# An antibody Fv against a DUF1488 family protein

The target, a DUF1488 family protein from Xanthomonadaceae: MNAIFTGKGTETLEGYSFQVRFLGREIACLVSSEALQDIDPENRFNSAEQQFLANQRHFVDQAERTIIAAIPAAVRVA

The starting Fv: VH: EVQLQQSGAELVKPGASVKLSCTSSGFTFTRIYVQWVKQRPEEGLEWIGRIRPSNGKTKYDPKFQGKATITVDTSSNTAYLQLNSLTSEDTALYYCTRLRVLLDGLKKYWGQGTLVTVSA VL: DIQMTQSPASLSASVGETVTITCRASGNINNALSWFQQKQGKSPQLLVYSASRLADGVPSRFSGSGSGTQYSLKINSLQPEDFGTYYCQHKGNIIRTFGGGTKLEIK

A model of the two together, with the target as the first chain:
């Protein structure tokens, strides 16, 4: 049901790349530096990894919604 | 100069509701959330929740779900805290606070606090 | 849900002394921690954010440190204006959790 952060991630030039397990698959996700700071600007001077981990439930939930929206309708309906 | 001006002290009966206000001046960024904090003398500081003025989205500490409702009127740059079903445990000093993000740091502004006294 | 345990609950010290206040989190909080000072009758004021960064206008005799689950606020060479109550605050999962506070009094 819920996407789960696998613990695997890396800082990137544009933010933080992280892996979730969802629907039996491991899926790479990206959250931008802007999105990290928008959610919690009080953490903006921590590393991108620290900013992600501080609010990981929020970002993992957002990733789940994005993955669901990206599944083609033909795949879901069948 | 940045200021957060809060409404005056309230004396209210148990079971009633109260609505506190916090008006911001000197802020140039409307995306920065307004937060509310409760302080009882023996209990220290407790975070109640926050609202982002640009979209009205809120988040609450679970302890305050159903007790507190945070709203905002962006035209007057005013945030509100409504407290429902008041009991003696709600007697406290209530602060609003806002963050200003600077290029090289952070600055946090606090209102002067509003005392709510719940008395039979 | 992260709990913050702040110690000591109260502390007596003389002007000129160095003191350390600690906060322990029930889980890794990844430096998402602030320190606040509250003088009697005044609003709290931000001292430290991101575990170790001084807020604007805070004297350099204050310093924050720590990582993971353990964090400290150090005040070198206490001044008369430093007496009051200090709180740590964790900022994660969009919510905020304060420590119980440390009252710093004149010995």

The site is a loop, Asp40 to Asn46, flanked by helical residues: Asp38 and Ile39 before it, and a stretch from Gln50 to His58 after it. Antibody residues carry HC or LC for heavy or light chain, and unprefixed residues are the target's. Numbering is sequential along each chain. Nothing here is measured; all structures and outcomes are computed predictions.

## Around Pro41 and Glu42

The first mutant, HC G105R with LC S50P, seems to hurt predicted binding. HC Gly105 in CDR-H3 grazes Phe45, and LC Ser50 in CDR-L2 lies lightly against the same loop. The mutant cannot be placed reliably, perhaps because these spots suit neither bulk nor a rigid ring. The starting design remains the current lead.

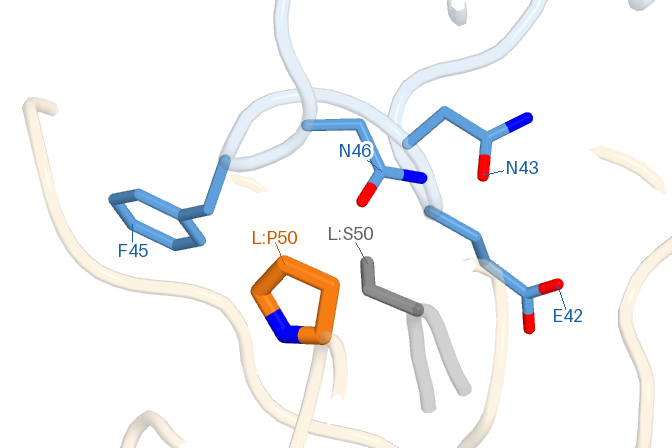
LC S50P beside Glu42, Asn43, Phe45 and Asn46, with the old side chain gray, the new one orange and the target blue. Here and below, any dashes link polar atoms that lie close in one sampled model; the discussion ignores those that don't recur across predictions.

The model estimates that HC I32L, L99S and G105A together diminish binding. HC Leu99 in CDR-H3 rests on Pro41 and Glu42, while the other two positions make little contact. Serine would remove much of that nonpolar cover, but with no dependable complex this is only an inference.

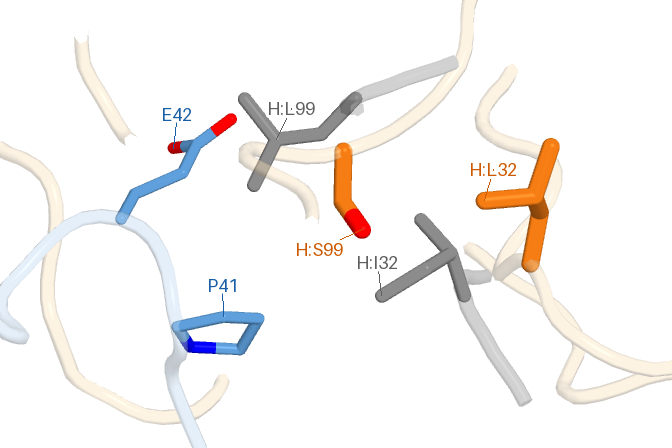
HC L99S and I32L near Pro41 and Glu42, laid onto the earlier design's pose.

With HC Y33E and L99F, binding drops, per the model. Both original residues contact Pro41, and the mutant's placement is uncertain. Glutamate in CDR-H1 trades an aromatic ring for negative charge near an acidic loop, and phenylalanine may crowd leucine's space.

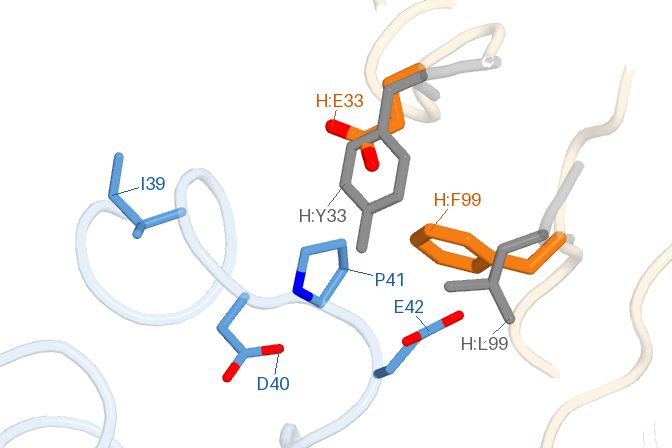
HC L99F and Y33E beside Ile39, Asp40, Pro41 and Glu42.

The expected effect of LC N30L with R96P is weaker binding. LC Asn30 in CDR-L1 lies against Gln50 and Leu53, and LC Arg96 in CDR-L3 forms salt bridges with Asp40 and Glu42. No trustworthy arrangement emerges. Proline cannot replace those bridges, which makes it the likelier culprit.

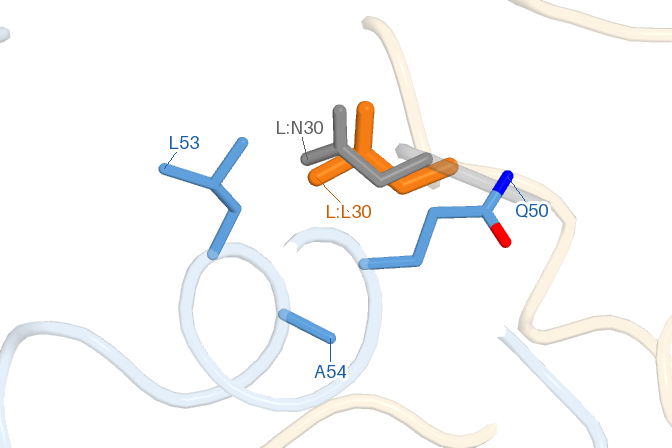
LC N30L beside Gln50, Leu53 and Ala54.

## CDR-L3 and the Ala54 helix

LC G92Y appears to help binding in the model. Glycine only skims Ala54 and Asn55, whereas tyrosine settles against Ala54, plausibly covering its methyl group. Next door, LC Asn93 exchanges a hydrogen bond to Asn55 for one to the Arg57 backbone. This becomes the current lead.

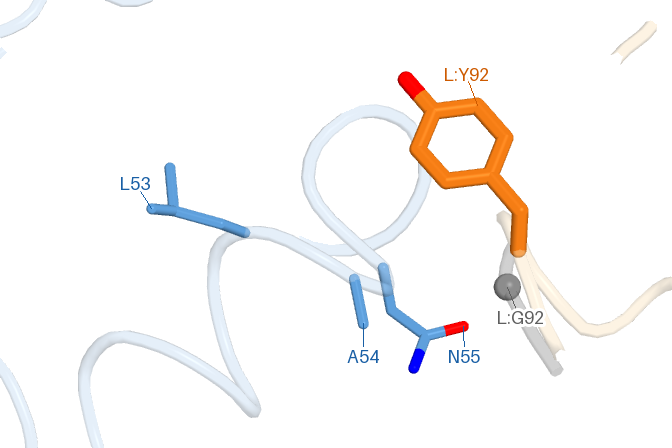
LC G92Y beside Leu53, Ala54 and Asn55.

By the model's estimate, HC L103E with LC Y92E boosts binding. Position HC 103 stays at the fringe of Arg44 and Phe45, and LC Glu92 gives up the close fit to Ala54. LC Ser50 and LC Asn93 gain hydrogen bonds to the Glu42 and His58 backbones respectively, while HC Leu106 leaves Phe45. The glutamates' own contacts do not explain the gain, though HC Glu103 might attract Arg44 from a distance. Both changes are carried forward.

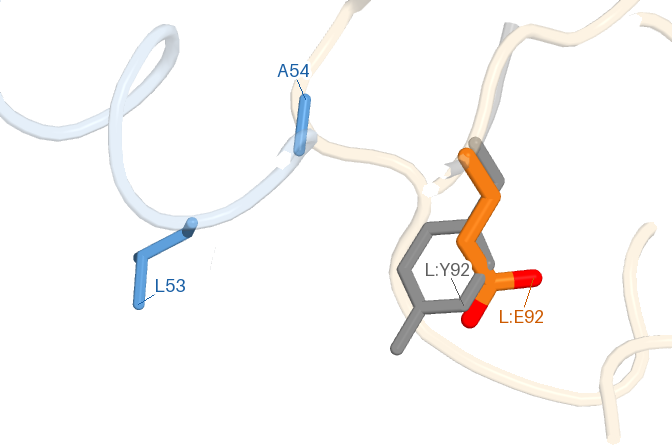
LC Y92E beside Leu53 and Ala54.

With HC V101P plus LC E92G and I94P, modelled binding drops steeply. HC Val101 normally leans on Arg44, while LC Ile94 fits against Ile39 and His58 and hydrogen-bonds to Asn55 through its backbone. The mutant has no convincing placement. Proline restricts the backbone and lacks an amide hydrogen, so it could distort either CDR3.

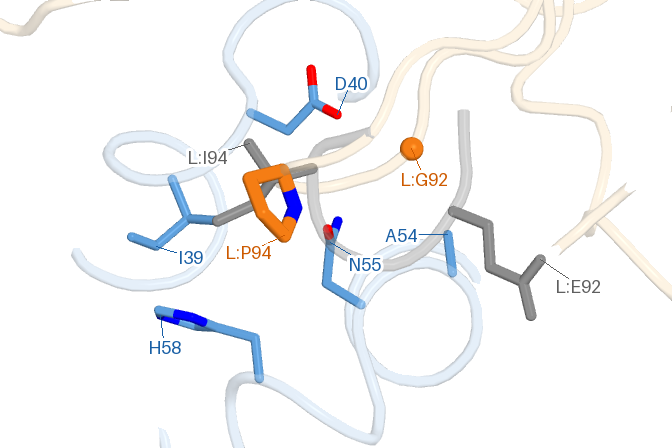
LC I94P and E92G near Ile39, Ala54, Asn55 and His58, laid onto the earlier design's pose.

LC K91G with I94L is expected to leave binding neither stronger nor weaker. Glycine forfeits the lysine's packing and salt bridge with Glu42, while leucine keeps the isoleucine's contacts and also presses against Asp40 and Asn55. A loss and a gain may cancel. The current lead stays.

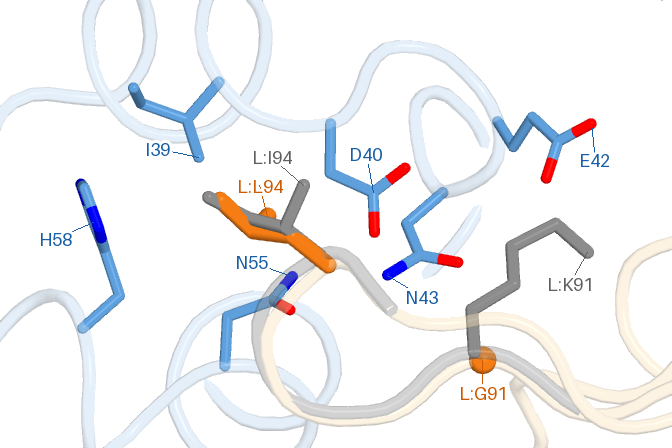
LC I94L and K91G with Ile39, Asp40, Glu42, Asn55 and His58.

## Charges facing the central loop

The combination LC S50A, R53D and E92Y seems to hurt predicted binding badly. Alanine cannot make the serine's hydrogen bond to the Glu42 backbone, and aspartate hardly reaches Phe45, where the arginine lay. Tyrosine regains Ala54, but the bonds from HC Gln35 to Glu42 and LC Asn93 to His58 disappear. A short acid is plausibly a poor substitute for arginine against an aromatic ring.

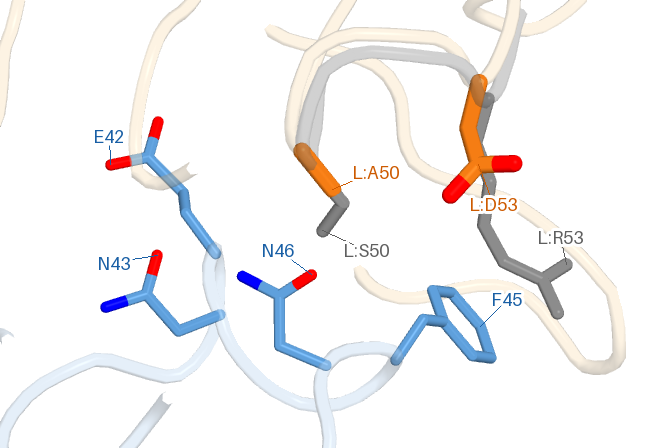
LC S50A and R53D beside Glu42, Asn43, Phe45 and Asn46.

The model estimates that HC R50E and L99I with LC K91E greatly diminish binding. In the current lead, HC Arg50 in CDR-H2 hydrogen-bonds to the Ile39 backbone, HC Leu99 covers Pro41 and Glu42, and LC Lys91 pairs with Glu42. The mutant yields no reliable complex, and repulsion between the new acids and the acidic loop is a reasonable guess.

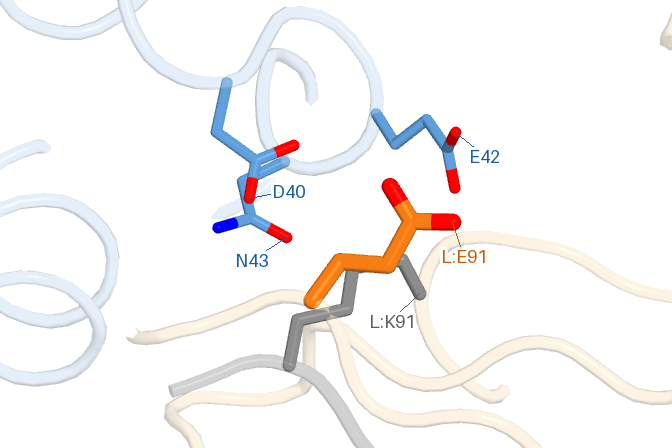
LC K91E near Asp40, Glu42 and Asn43, laid onto the earlier design's pose.

## The CDR1 loops and CDR-L3

With LC N30Y, E92Y and I94L, binding rises, per the model. LC Tyr30 offers Gln50 and Leu53 a broader surface than asparagine did, LC Tyr92 again covers Ala54, and LC Leu94 adds packing against Asn55. HC Leu106 returns to Phe45. Some polar contacts go, including the salt bridge from LC Lys91 to Glu42, so better packing may outweigh them. The changes enter the current lead together and share the credit.

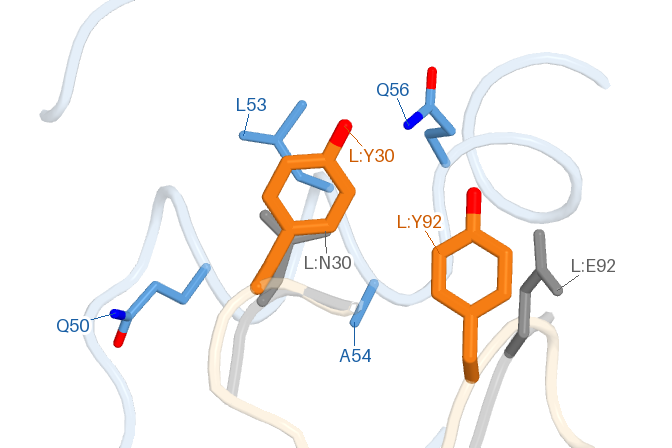
LC N30Y and E92Y beside Gln50, Leu53, Ala54 and Gln56.

The expected effect of LC N31G with K91G is that binding stays about level. The hydrogen bond from LC position 31 to Asn46 uses the antibody's backbone, so glycine keeps it. LC Gly91 loses the contact with Glu42, while LC Tyr30 picks up Ala54. Both side chains look dispensable here, but neither change is kept.

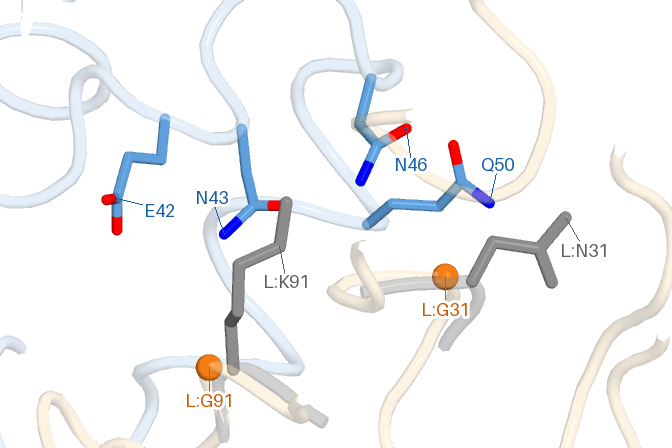
LC K91G and N31G with Glu42, Asn43, Asn46 and Gln50.

HC R31A and Y33V with LC N93W appear to damage predicted binding severely. The HC changes remove a salt bridge to Asp38 and the ring against Pro41. Tryptophan adds bulk where the LC Asn93 backbone bonds to Ala54 and Asn55. Any of these could matter, and the mutant's geometry is too uncertain to say which.

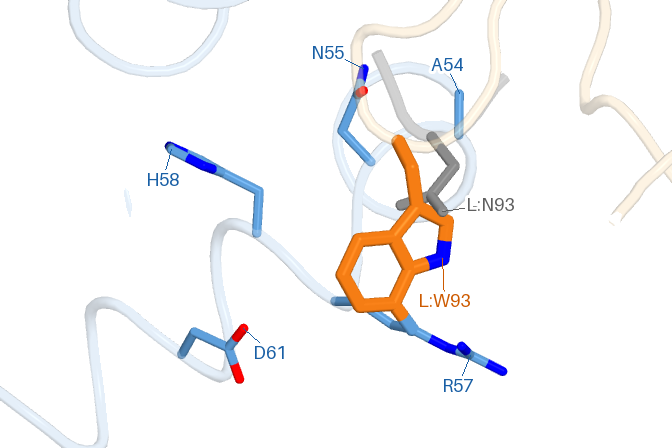
LC N93W beside Ala54, Asn55, Arg57, His58 and Asp61.

## The Arg44 and Phe45 edge

By the model's estimate, LC R53V alone diminishes binding. Valine still touches Phe45, but HC Tyr33 loses Pro41, HC Gln35 loses Glu42 and HC Leu106 loses Phe45, despite gains elsewhere. Arginine's long, charged side chain may seat the loop better than a short hydrophobic one.

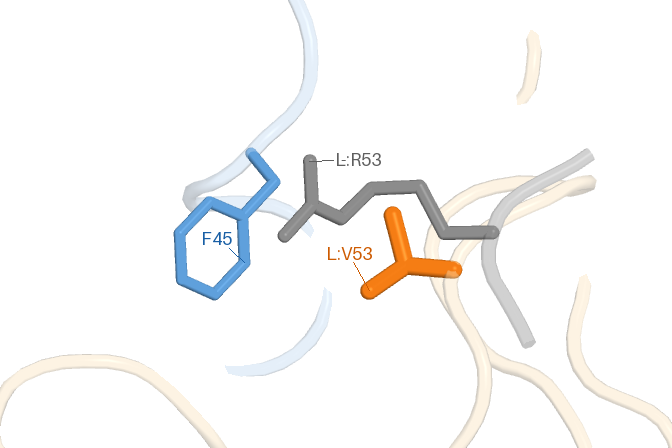
LC R53V beside Phe45.

With HC V101L and LC R53V together, computed binding drops below that of the current lead. Leucine only brushes Arg44, where HC Val101 sat closely, and HC Leu106 again leaves Phe45. New backbone hydrogen bonds from CDR-H3 to Arg44 and a restored salt bridge from LC Lys91 to Glu42 do not rescue it. Since LC R53V is unfavorable alone, the leucine's contribution is unclear.

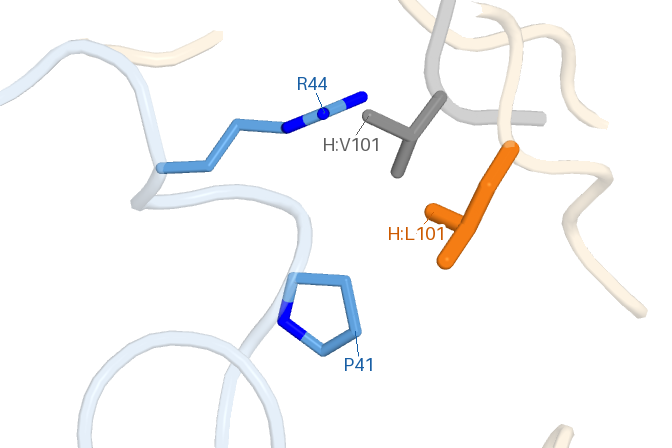
HC V101L beside Pro41 and Arg44.

## The helical face from Gln50 to His58

LC Y30V, N31G and K91G are expected to make binding much weaker. Valine contacts Leu53 and Ala54 but gives up Gln50, and the backbone bonds from LC position 31 to Asn46 and LC Asn93 to Asn55 vanish. The two glycines alone are about neutral, which implicates LC Y30V, at least in this background. The ring may steady a loop that glycine makes flexible.

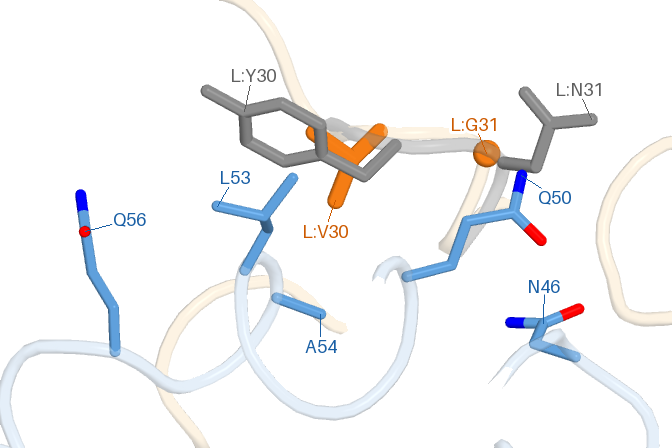
LC Y30V and N31G with Asn46, Gln50, Leu53 and Ala54.

LC L94Y seems to hurt predicted binding greatly. Tyrosine keeps Ile39, His58 and the backbone bond to Asn55, but loses the packing against Asn55. Hydrogen bonds from HC Gln35 to Glu42 and LC Ser50 to Asn46 also go. The ring is probably too large for a space that accepts leucine or isoleucine.

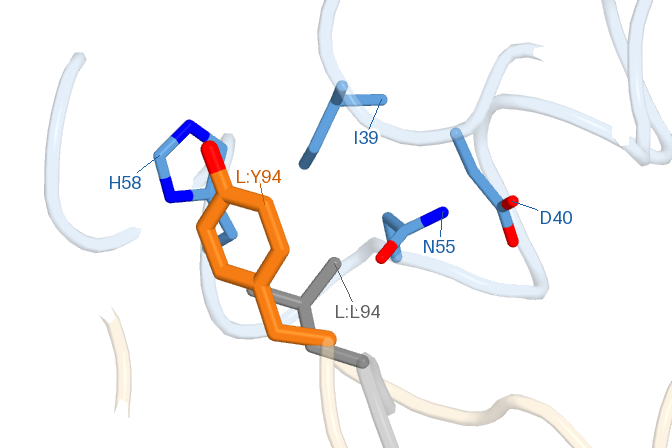
LC L94Y among Ile39, Asp40, Asn55 and His58.

## CDR-H3

The model estimates that HC R100E leaves binding essentially unchanged. Neither side chain makes lasting contact with the target, which probably explains why reversing the charge is tolerated. The bond from HC Gln35 to Glu42 disappears here too, so its loss alone is unlikely to explain the earlier declines. The change is not kept.

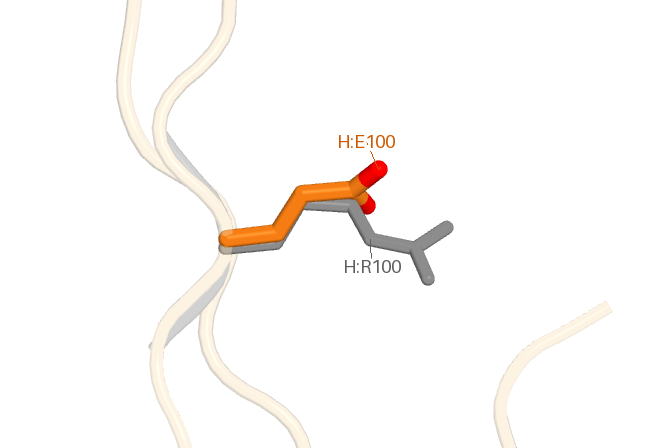
HC R100E, with no target residue close enough to draw.

## What the target wants

The best design carries HC L103E and LC N30Y, G92Y and I94L. Its interface is modelled with confidence, and it is predicted to bind far better than the start.

Its sequence: VH: EVQLQQSGAELVKPGASVKLSCTSSGFTFTRIYVQWVKQRPEEGLEWIGRIRPSNGKTKYDPKFQGKATITVDTSSNTAYLQLNSLTSEDTALYYCTRLRVLEDGLKKYWGQGTLVTVSA VL: DIQMTQSPASLSASVGETVTITCRASGNIYNALSWFQQKQGKSPQLLVYSASRLADGVPSRFSGSGSGTQYSLKINSLQPEDFGTYYCQHKYNLIRTFGGGTKLEIK

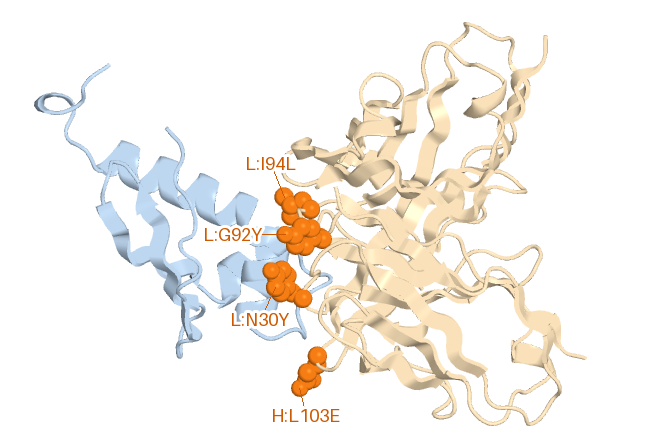
The final complex, with the target pale blue, the binder pale orange and side chains that differ from the start as orange spheres.

The predictions favor positive charges and hydrogen-bond donors around the acidic stretch: HC Arg31 and HC Arg52 at Asp38, HC Arg50 at the Ile39 backbone, LC Arg96 at Asp40 and Glu42, and HC Lys108 at Glu42. They also favor nonpolar cover for Pro41 from HC Tyr33 and HC Leu99. This evidence comes from contacts and combined changes, so individual contributions remain uncertain.

Along the helix, they favor tyrosine at LC 30 and an aliphatic side chain such as leucine at LC 94, with the LC Asn93 backbone bonds intact. At LC 92 tyrosine beats glycine, though glutamate also appears in an improved mutant. Against Phe45, arginine at LC 53 is preferred to valine, alongside LC Tyr49 and HC Leu106.

The predictions argue against acids facing Asp40 and Glu42, prolines in the contacting loops, short side chains at LC 53 and tyrosine at LC 94.